Q: What is the target, and where does the binder sit on it?

A: It is a bacterial 1-acyl-sn-glycerol-3-phosphate acyltransferase, an enzyme of phospholipid synthesis. The site is mainly a greasy helical stretch near its N-terminus, bordered by lysines and arginines. All structures and binding effects here are computed, not measured.

Q: The target sequence is: MVLITARRTALKKMVIYYFFKVLFTLIYKILFRYTVEGEHNIPRTGGVIIASNHLSYLDPILIGISMKRQAYYMAKASLFKNPLISWFVRIFSIPVDRESPKPSTIKEAVKILKEGRVLVLFPEGGRSRSGEIGGGKRGVAMIAAMSKAPVVPAYIEGTDRALPRGAKFIRPVRVRIVFGKPIEIQSTESSRDYQKRLAEEIMEHIRKLKMH

The starting binder, a three-helix miniprotein of 94 residues, is: EEFTIEELEEELEEFEKNGGDDEEDKLLIRVEKATIEHFNELDNLDDVADELNKSGISDGEYREKMSEIVSKMLSEYFEEFLDFFINDLDDDDQ

Each mutant is built on, and compared with, the best design so far. What does Glu1→Met + Leu8→Phe do to the binder?

A: It is predicted to improve binding. In the first helix, Leu8 touches the target's Met14 and Tyr18, while Phe8 also reaches Leu11 and Val15. Position 1 only grazes the target either way, so the ring's wider hydrophobic coverage is the likelier cause. Both mutations are kept.

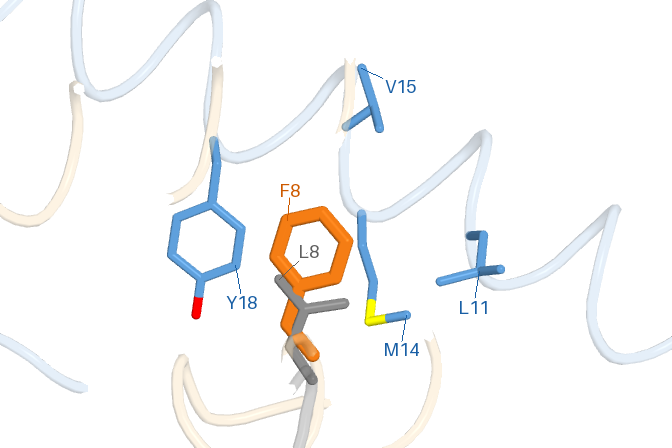
Leu8→Phe beside the target's Leu11, Met14, Val15 and Tyr18, with the old side chain gray, the new one orange and target residues blue. These views use one predicted model apiece and draw its polar contacts as dashes; the discussion ignores those that don't recur across predictions.

Q: What about Phe15→Tyr + Tyr77→Gly?

A: Predicted binding is essentially unchanged. Tyr15 keeps phenylalanine's contacts with the target's Arg7, Arg8 and Leu11. Gly77 gives up Phe19 and Val22, but the binder's Thr35 picks up Phe19, perhaps compensating. Neither mutation is kept.

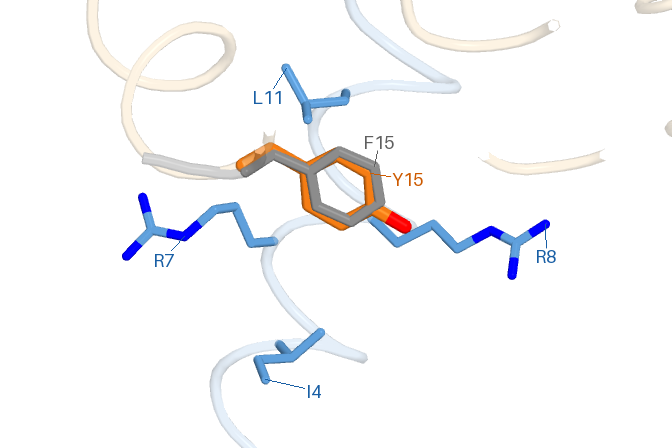
Phe15→Tyr with the target's Ile4, Arg7, Arg8 and Leu11.

Q: And Val70→Thr + Phe81→Glu?

A: The computed effect is neutral, so the best design so far stands. These third-helix positions hold on to the target's Leu26 and Phe19 but lose Ile30 and Val15, respectively. The contacts don't explain why a charge is tolerated on this greasy surface.

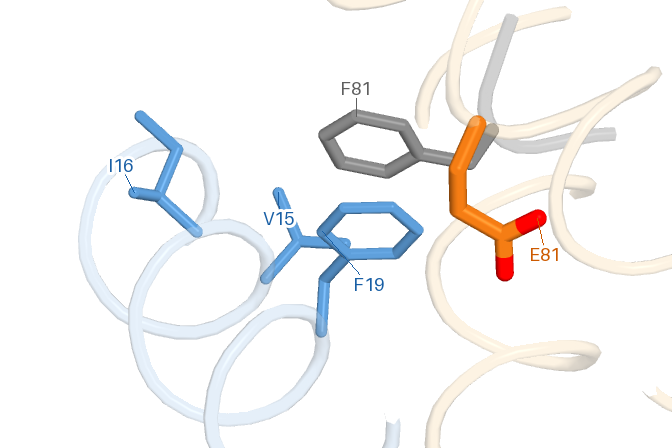
Phe81→Glu with the target's Val15, Ile16 and Phe19.

Q: How does Leu12→Ile + Tyr62→His fare?

A: It is predicted to weaken binding greatly. His62 still lies against the target's Arg33 but lacks tyrosine's hydrogen bond to the Lys29 backbone, plausibly being too short. Position 12 has little direct contact, yet the neighboring binder Phe15 loses the target's Arg7 and Arg8, so either mutation could be responsible.

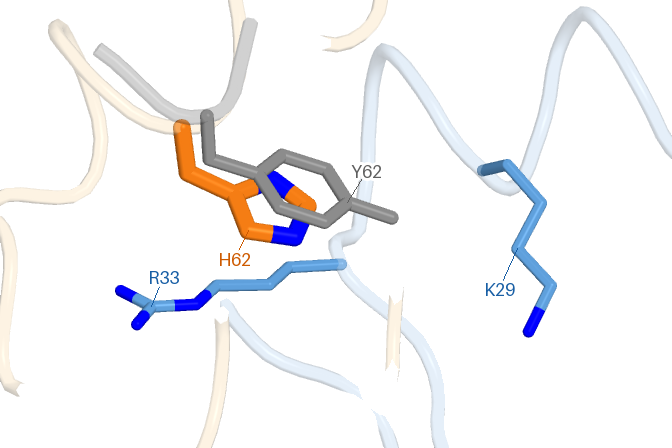
Tyr62→His with the target's Lys29 and Arg33.

Q: What happens with Leu28→Val + Phe39→Leu + Gln94→Phe?

A: This is expected to be a much weaker binder. In the second helix, Val28 no longer reaches the target's Lys12, and Leu39 keeps Tyr18 while losing Lys21 and Val22. Terminal Phe94 finds the target's Trp87, apparently too little to offset the two smaller side chains.

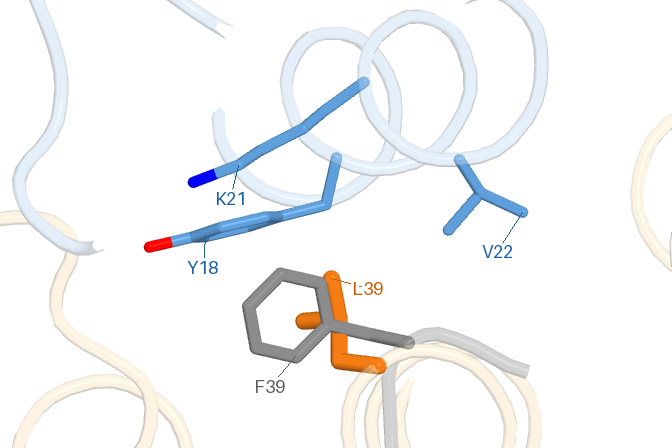
Phe39→Leu with the target's Tyr18, Lys21 and Val22.

Q: And Thr4→Ser + Asn18→Glu + Val70→Ala?

A: The combination is computed to be favorable and is carried forward. Asn18 only brushes the target's Ile4, whereas Glu18 rests against it and forms a salt bridge with Arg7. Ala70 keeps the target's Leu26 but drops Ile30, and position 4 stays marginal. The added charge pair may help, though nothing isolates it.

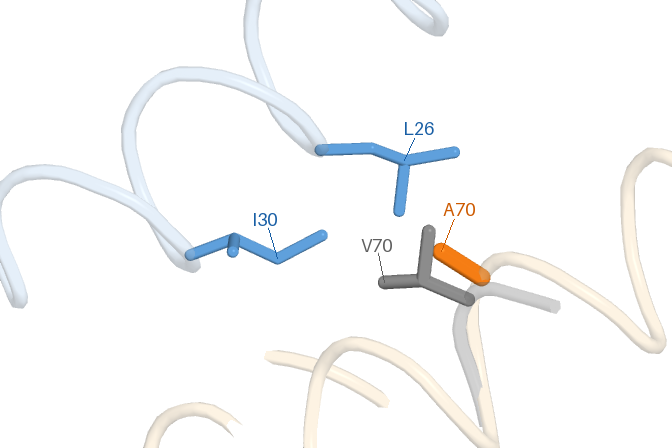
Val70→Ala with the target's Leu26 and Ile30.

Q: What does Glu2→Gly + Leu42→Met + Asp88→Ser do?

A: It is predicted to impair binding. Met42 covers the target's Val22 and Thr25 just as leucine does. The other mutations remove salt bridges, from Glu2 to the target's Arg69 and from Asp88 to its Lys12, which seems the likelier cost on such a basic site.

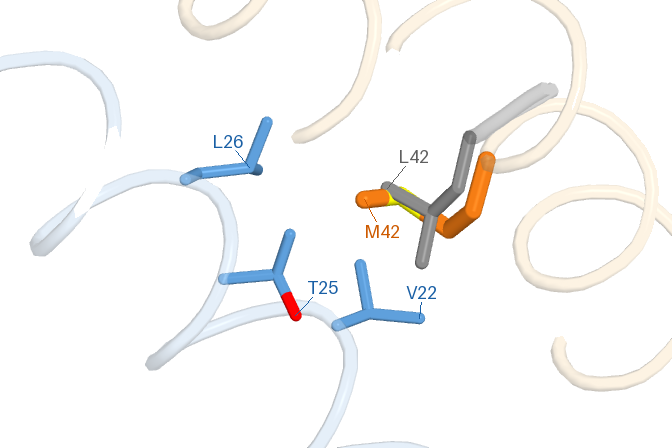
Leu42→Met with the target's Val22, Thr25 and Leu26.

Q: How about Glu11→Leu + Asp25→Glu + Phe39→Leu?

A: A weaker binder is expected. Leucine at binder position 11 cannot form glutamate's salt bridge with the target's Arg7, and it loses Met14 too. Glu25 preserves the charge pair with the target's Arg8, while Leu39 again misses Lys21. Positions 11 and 39 are both suspects.

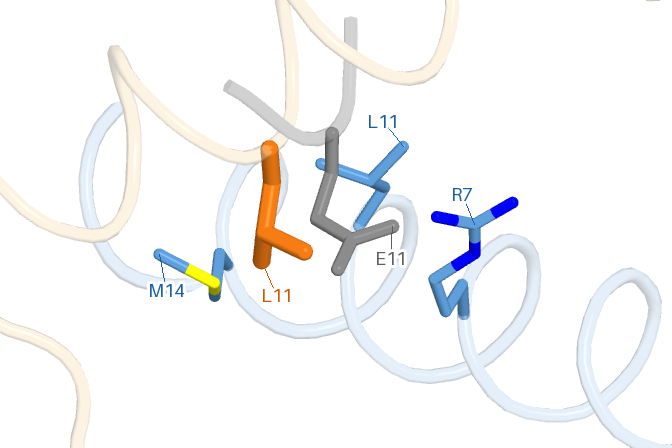
Binder Glu11→Leu with the target's Arg7, Leu11 and Met14.

Q: And Glu2→Ala + Phe84→Tyr?

A: The pair is computed to be unfavorable. Ala2 forfeits the salt bridge to the target's Arg69. Tyr84 retains the target's Lys12 but leaves Val15 and Ile16, perhaps because its hydroxyl suits that nonpolar patch poorly.

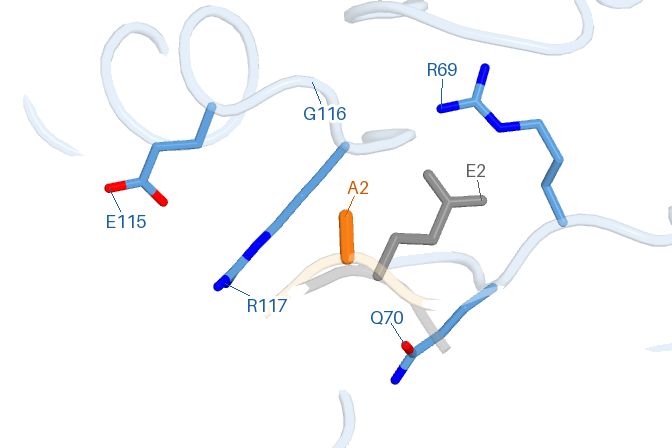
Glu2→Ala with the target's Arg69, Gln70, Glu115, Gly116 and Arg117.

Q: What comes of Phe8→His + Leu12→Phe + Arg63→Asn?

A: Binding is predicted to weaken sharply, and the binder shifts position. Polar His8 loses the whole patch Phe8 covers, and Phe12 makes no lasting contact. Asn63 still touches the target's Ile30 but loses arginine's hydrogen bond to that backbone and its contact with Pro172. With the pose altered, blame is hard to assign.

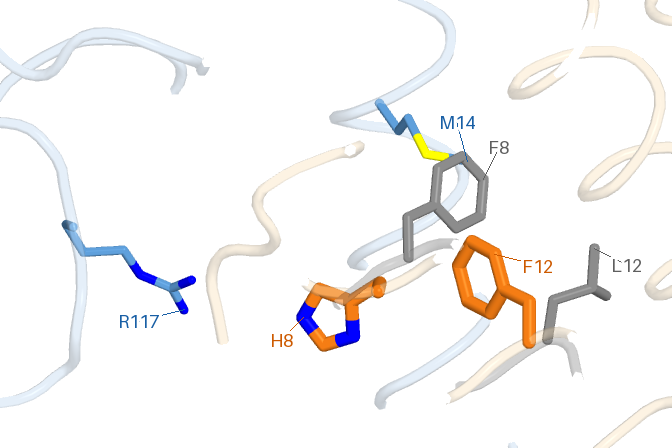
Phe8→His + Leu12→Phe with the target's Met14 and Arg117, the old binder laid onto the new pose.

Q: What about Phe3→Met + Tyr62→Ile?

A: This is computed to be strongly unfavorable. From the N-terminal loop, Phe3 packs against the target's Lys13, Met14, Tyr17, Tyr18 and Gln70; Met3 keeps only the Met14 packing and switches its backbone hydrogen bond from Gln70 to Tyr18. Ile62 scarcely reaches the target's Arg33. Broad aromatic faces may matter at both positions.

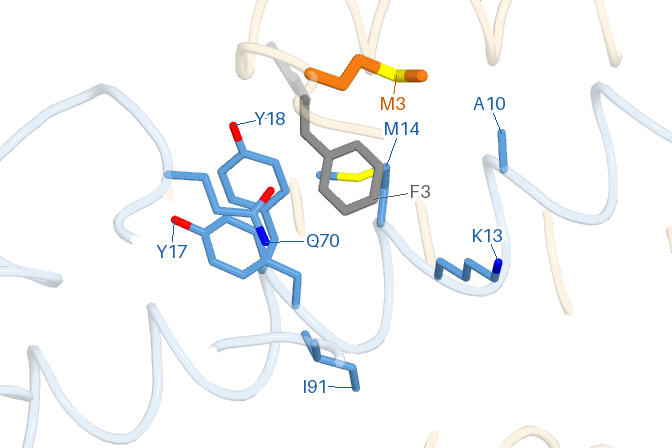
Phe3→Met with the target's Ala10, Lys13, Met14, Tyr17, Tyr18, Gln70 and Ile91.

Q: And Glu2→Gln + Ser4→Thr + Phe85→Pro?

A: These are predicted to impair binding. Gln2 hydrogen-bonds to the target's Arg69 and Gly116 backbone but has no charge for a salt bridge. Thr4 remains peripheral. Pro85 abandons the target's Ile16 and Trp87 and may distort the third helix. Every replacement of Glu2 accompanies weaker predicted binding, though always alongside other mutations.

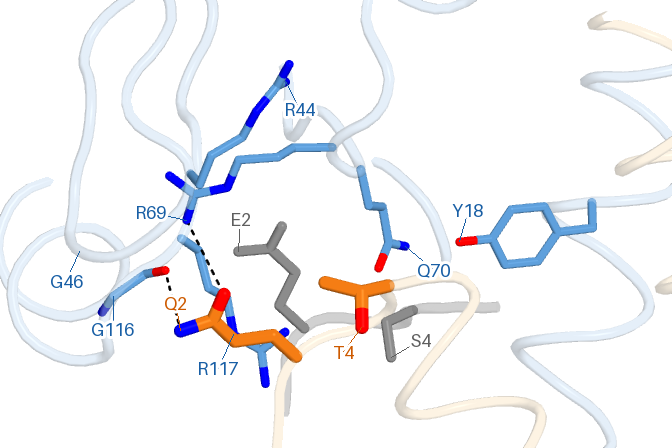
Glu2→Gln + Ser4→Thr with the target's Tyr18, Arg44, Gly46, Arg69, Gln70, Gly116 and Arg117.

Q: How does Glu11→Val + Glu32→Ser do?

A: It is expected to be a far weaker binder, in a shifted pose. Val11 touches the target's Met14 and Val15 but, like leucine there, cannot pair with Arg7. Ser32 loses glutamate's packing against the target's Leu11 and Val15. The missing charge at position 11 is a plausible common thread.

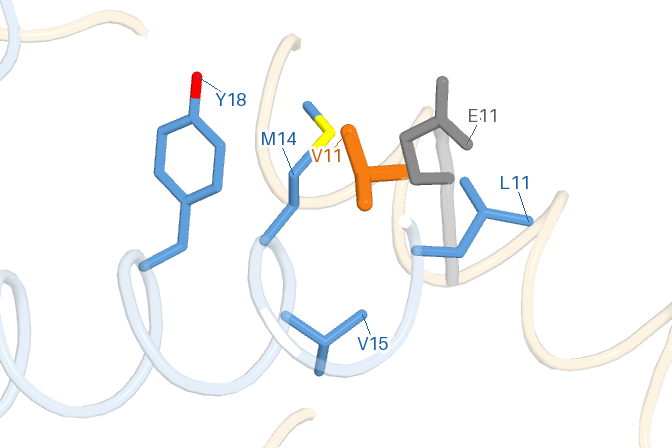
Glu11→Val with the target's Leu11, Met14, Val15 and Tyr18, the old binder laid onto the new pose.

Q: What happens with Phe15→Tyr + Leu45→Gln?

A: It is predicted to impair binding severely, with no reliable pose from which to read new contacts. Beforehand, Phe15 lies against the target's Ile4, Arg7, Arg8 and Leu11, and Leu45 skims Thr25, Leu26 and Lys29. Tyr15 is tolerated in an earlier background, so suspicion falls tentatively on polar Gln45.

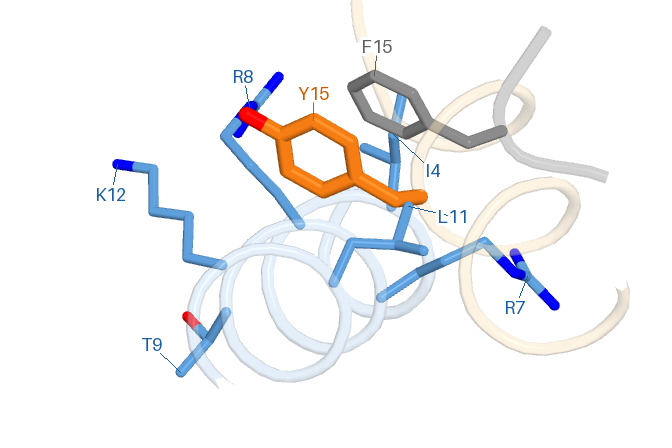
Phe15→Tyr with the target's Ile4, Arg7, Arg8, Thr9, Leu11 and Lys12, the mutant laid onto the earlier design's pose.

Q: And Glu18→Phe + Leu52→Trp?

A: Predicted binding stays about level, and neither is adopted. Phe18 gives up the salt bridge with the target's Arg7 and only brushes Ile4. Trp52, like leucine, hardly meets the target's Arg33. This suggests Glu18's salt bridge is dispensable, tempering any credit it gets for the earlier gain.

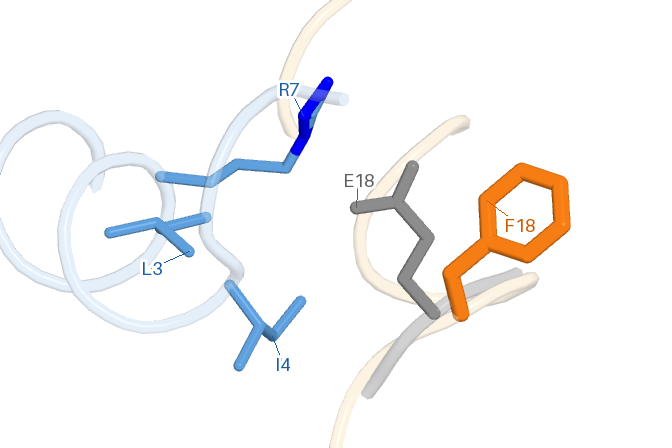
Glu18→Phe with the target's Leu3, Ile4 and Arg7.

Q: What does Glu32→Ser + Asn53→Asp do?

A: It is predicted to strengthen binding, and both are kept. Asp53 turns asparagine's hydrogen bond with the target's Arg33 into a salt bridge, a plausible source of the gain. Ser32 largely withdraws from the target's Leu11 and Val15, while the binder's Leu28 gains Leu11. Serine's presence here also points to Val11 as the earlier pairing's problem.

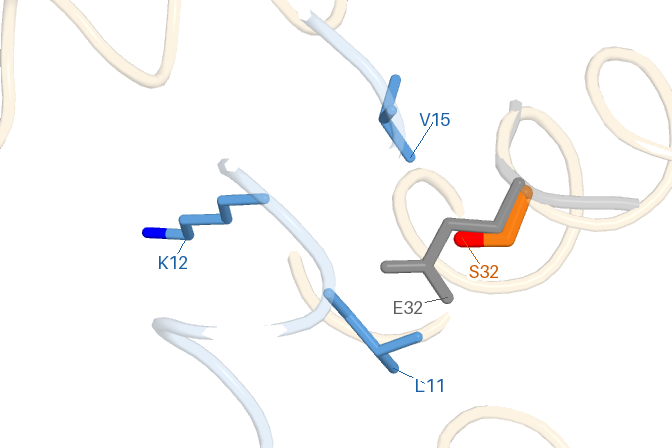
Glu32→Ser with the target's Leu11, Lys12 and Val15.

Q: How about Glu14→Ala + Leu45→Ile?

A: No appreciable change is computed, and neither is retained. Ala14 still touches the target's Arg7, where Glu14 forms no salt bridge anyway. Ile45 matches leucine's contact with the target's Leu26, consistent with that position preferring a hydrophobic side chain.

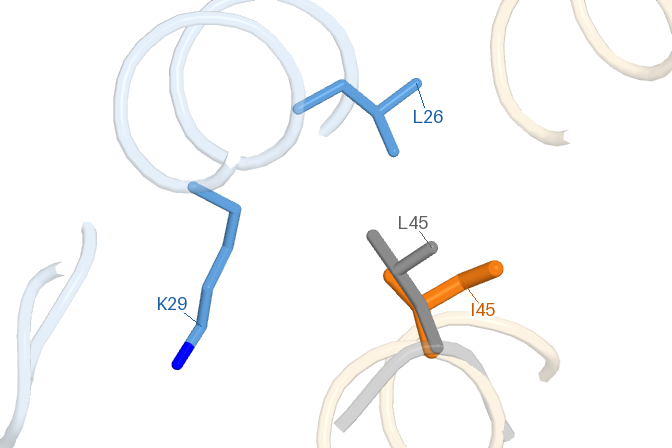
Leu45→Ile with the target's Leu26 and Lys29.

Q: And Val31→Ala + Ile57→Val + Asp88→Glu?

A: Binding is expected to be much the same, so the best design so far stays. Ala31 loosens contact with the target's Val15, while Val57 gains a backbone hydrogen bond to its Arg33. Glu88 maintains the salt bridge with the target's Lys12, suggesting either acid serves.

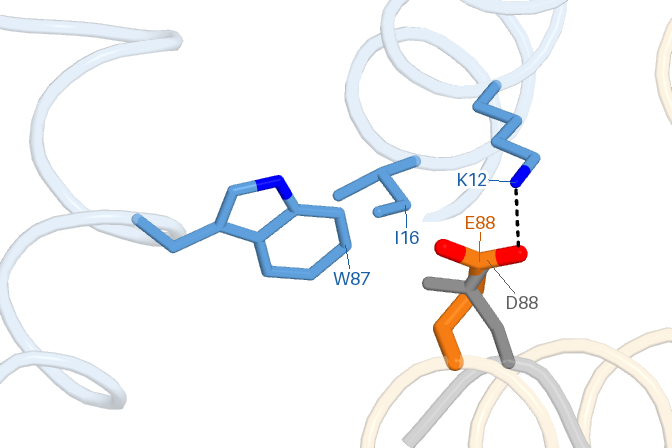
Asp88→Glu with the target's Lys12, Ile16 and Trp87.

Q: Which design is best overall?

A: It carries Glu1→Met + Thr4→Ser + Leu8→Phe + Asn18→Glu + Glu32→Ser + Asn53→Asp + Val70→Ala. It is predicted to bind far more strongly than the starting design, with a confidently modelled interface.

Its sequence is: MEFSIEEFEEELEEFEKEGGDDEEDKLLIRVSKATIEHFNELDNLDDVADELDKSGISDGEYREKMSEIASKMLSEYFEEFLDFFINDLDDDDQ

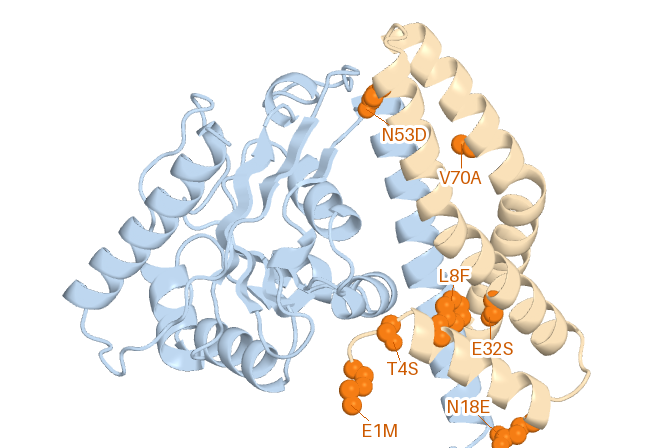
The whole final complex, target pale blue and binder pale orange, with side chains that differ from the start as orange spheres.

Q: What does this target want from a binder?

A: The predictions favor hydrophobic coverage of its helical stretch, with acids meeting the surrounding positive charges. Most mutations come in groups, so individual roles are inferences.

Phenylalanines at binder positions 3, 8 and 39 cover the target's surface from Leu11 to Val22, with Phe84 and Phe85 over Ile16. Tyr62 and Arg63 hydrogen-bond to the target's backbone around Lys29 and Ile30. Among the acids, Glu2 pairs with the target's Arg69, Glu11 with Arg7, Asp53 with Arg33, and either acid at 25 and 88 with Arg8 and Lys12, respectively. Binder positions 14, 18, 31, 70, 77 and 81 appear more forgiving.

The predictions argue against neutralizing Glu2 or Glu11, replacing the rings at 3, 8, 39 or 62 with smaller or more polar groups, disturbing Leu12, making position 45 polar, or putting proline at 85.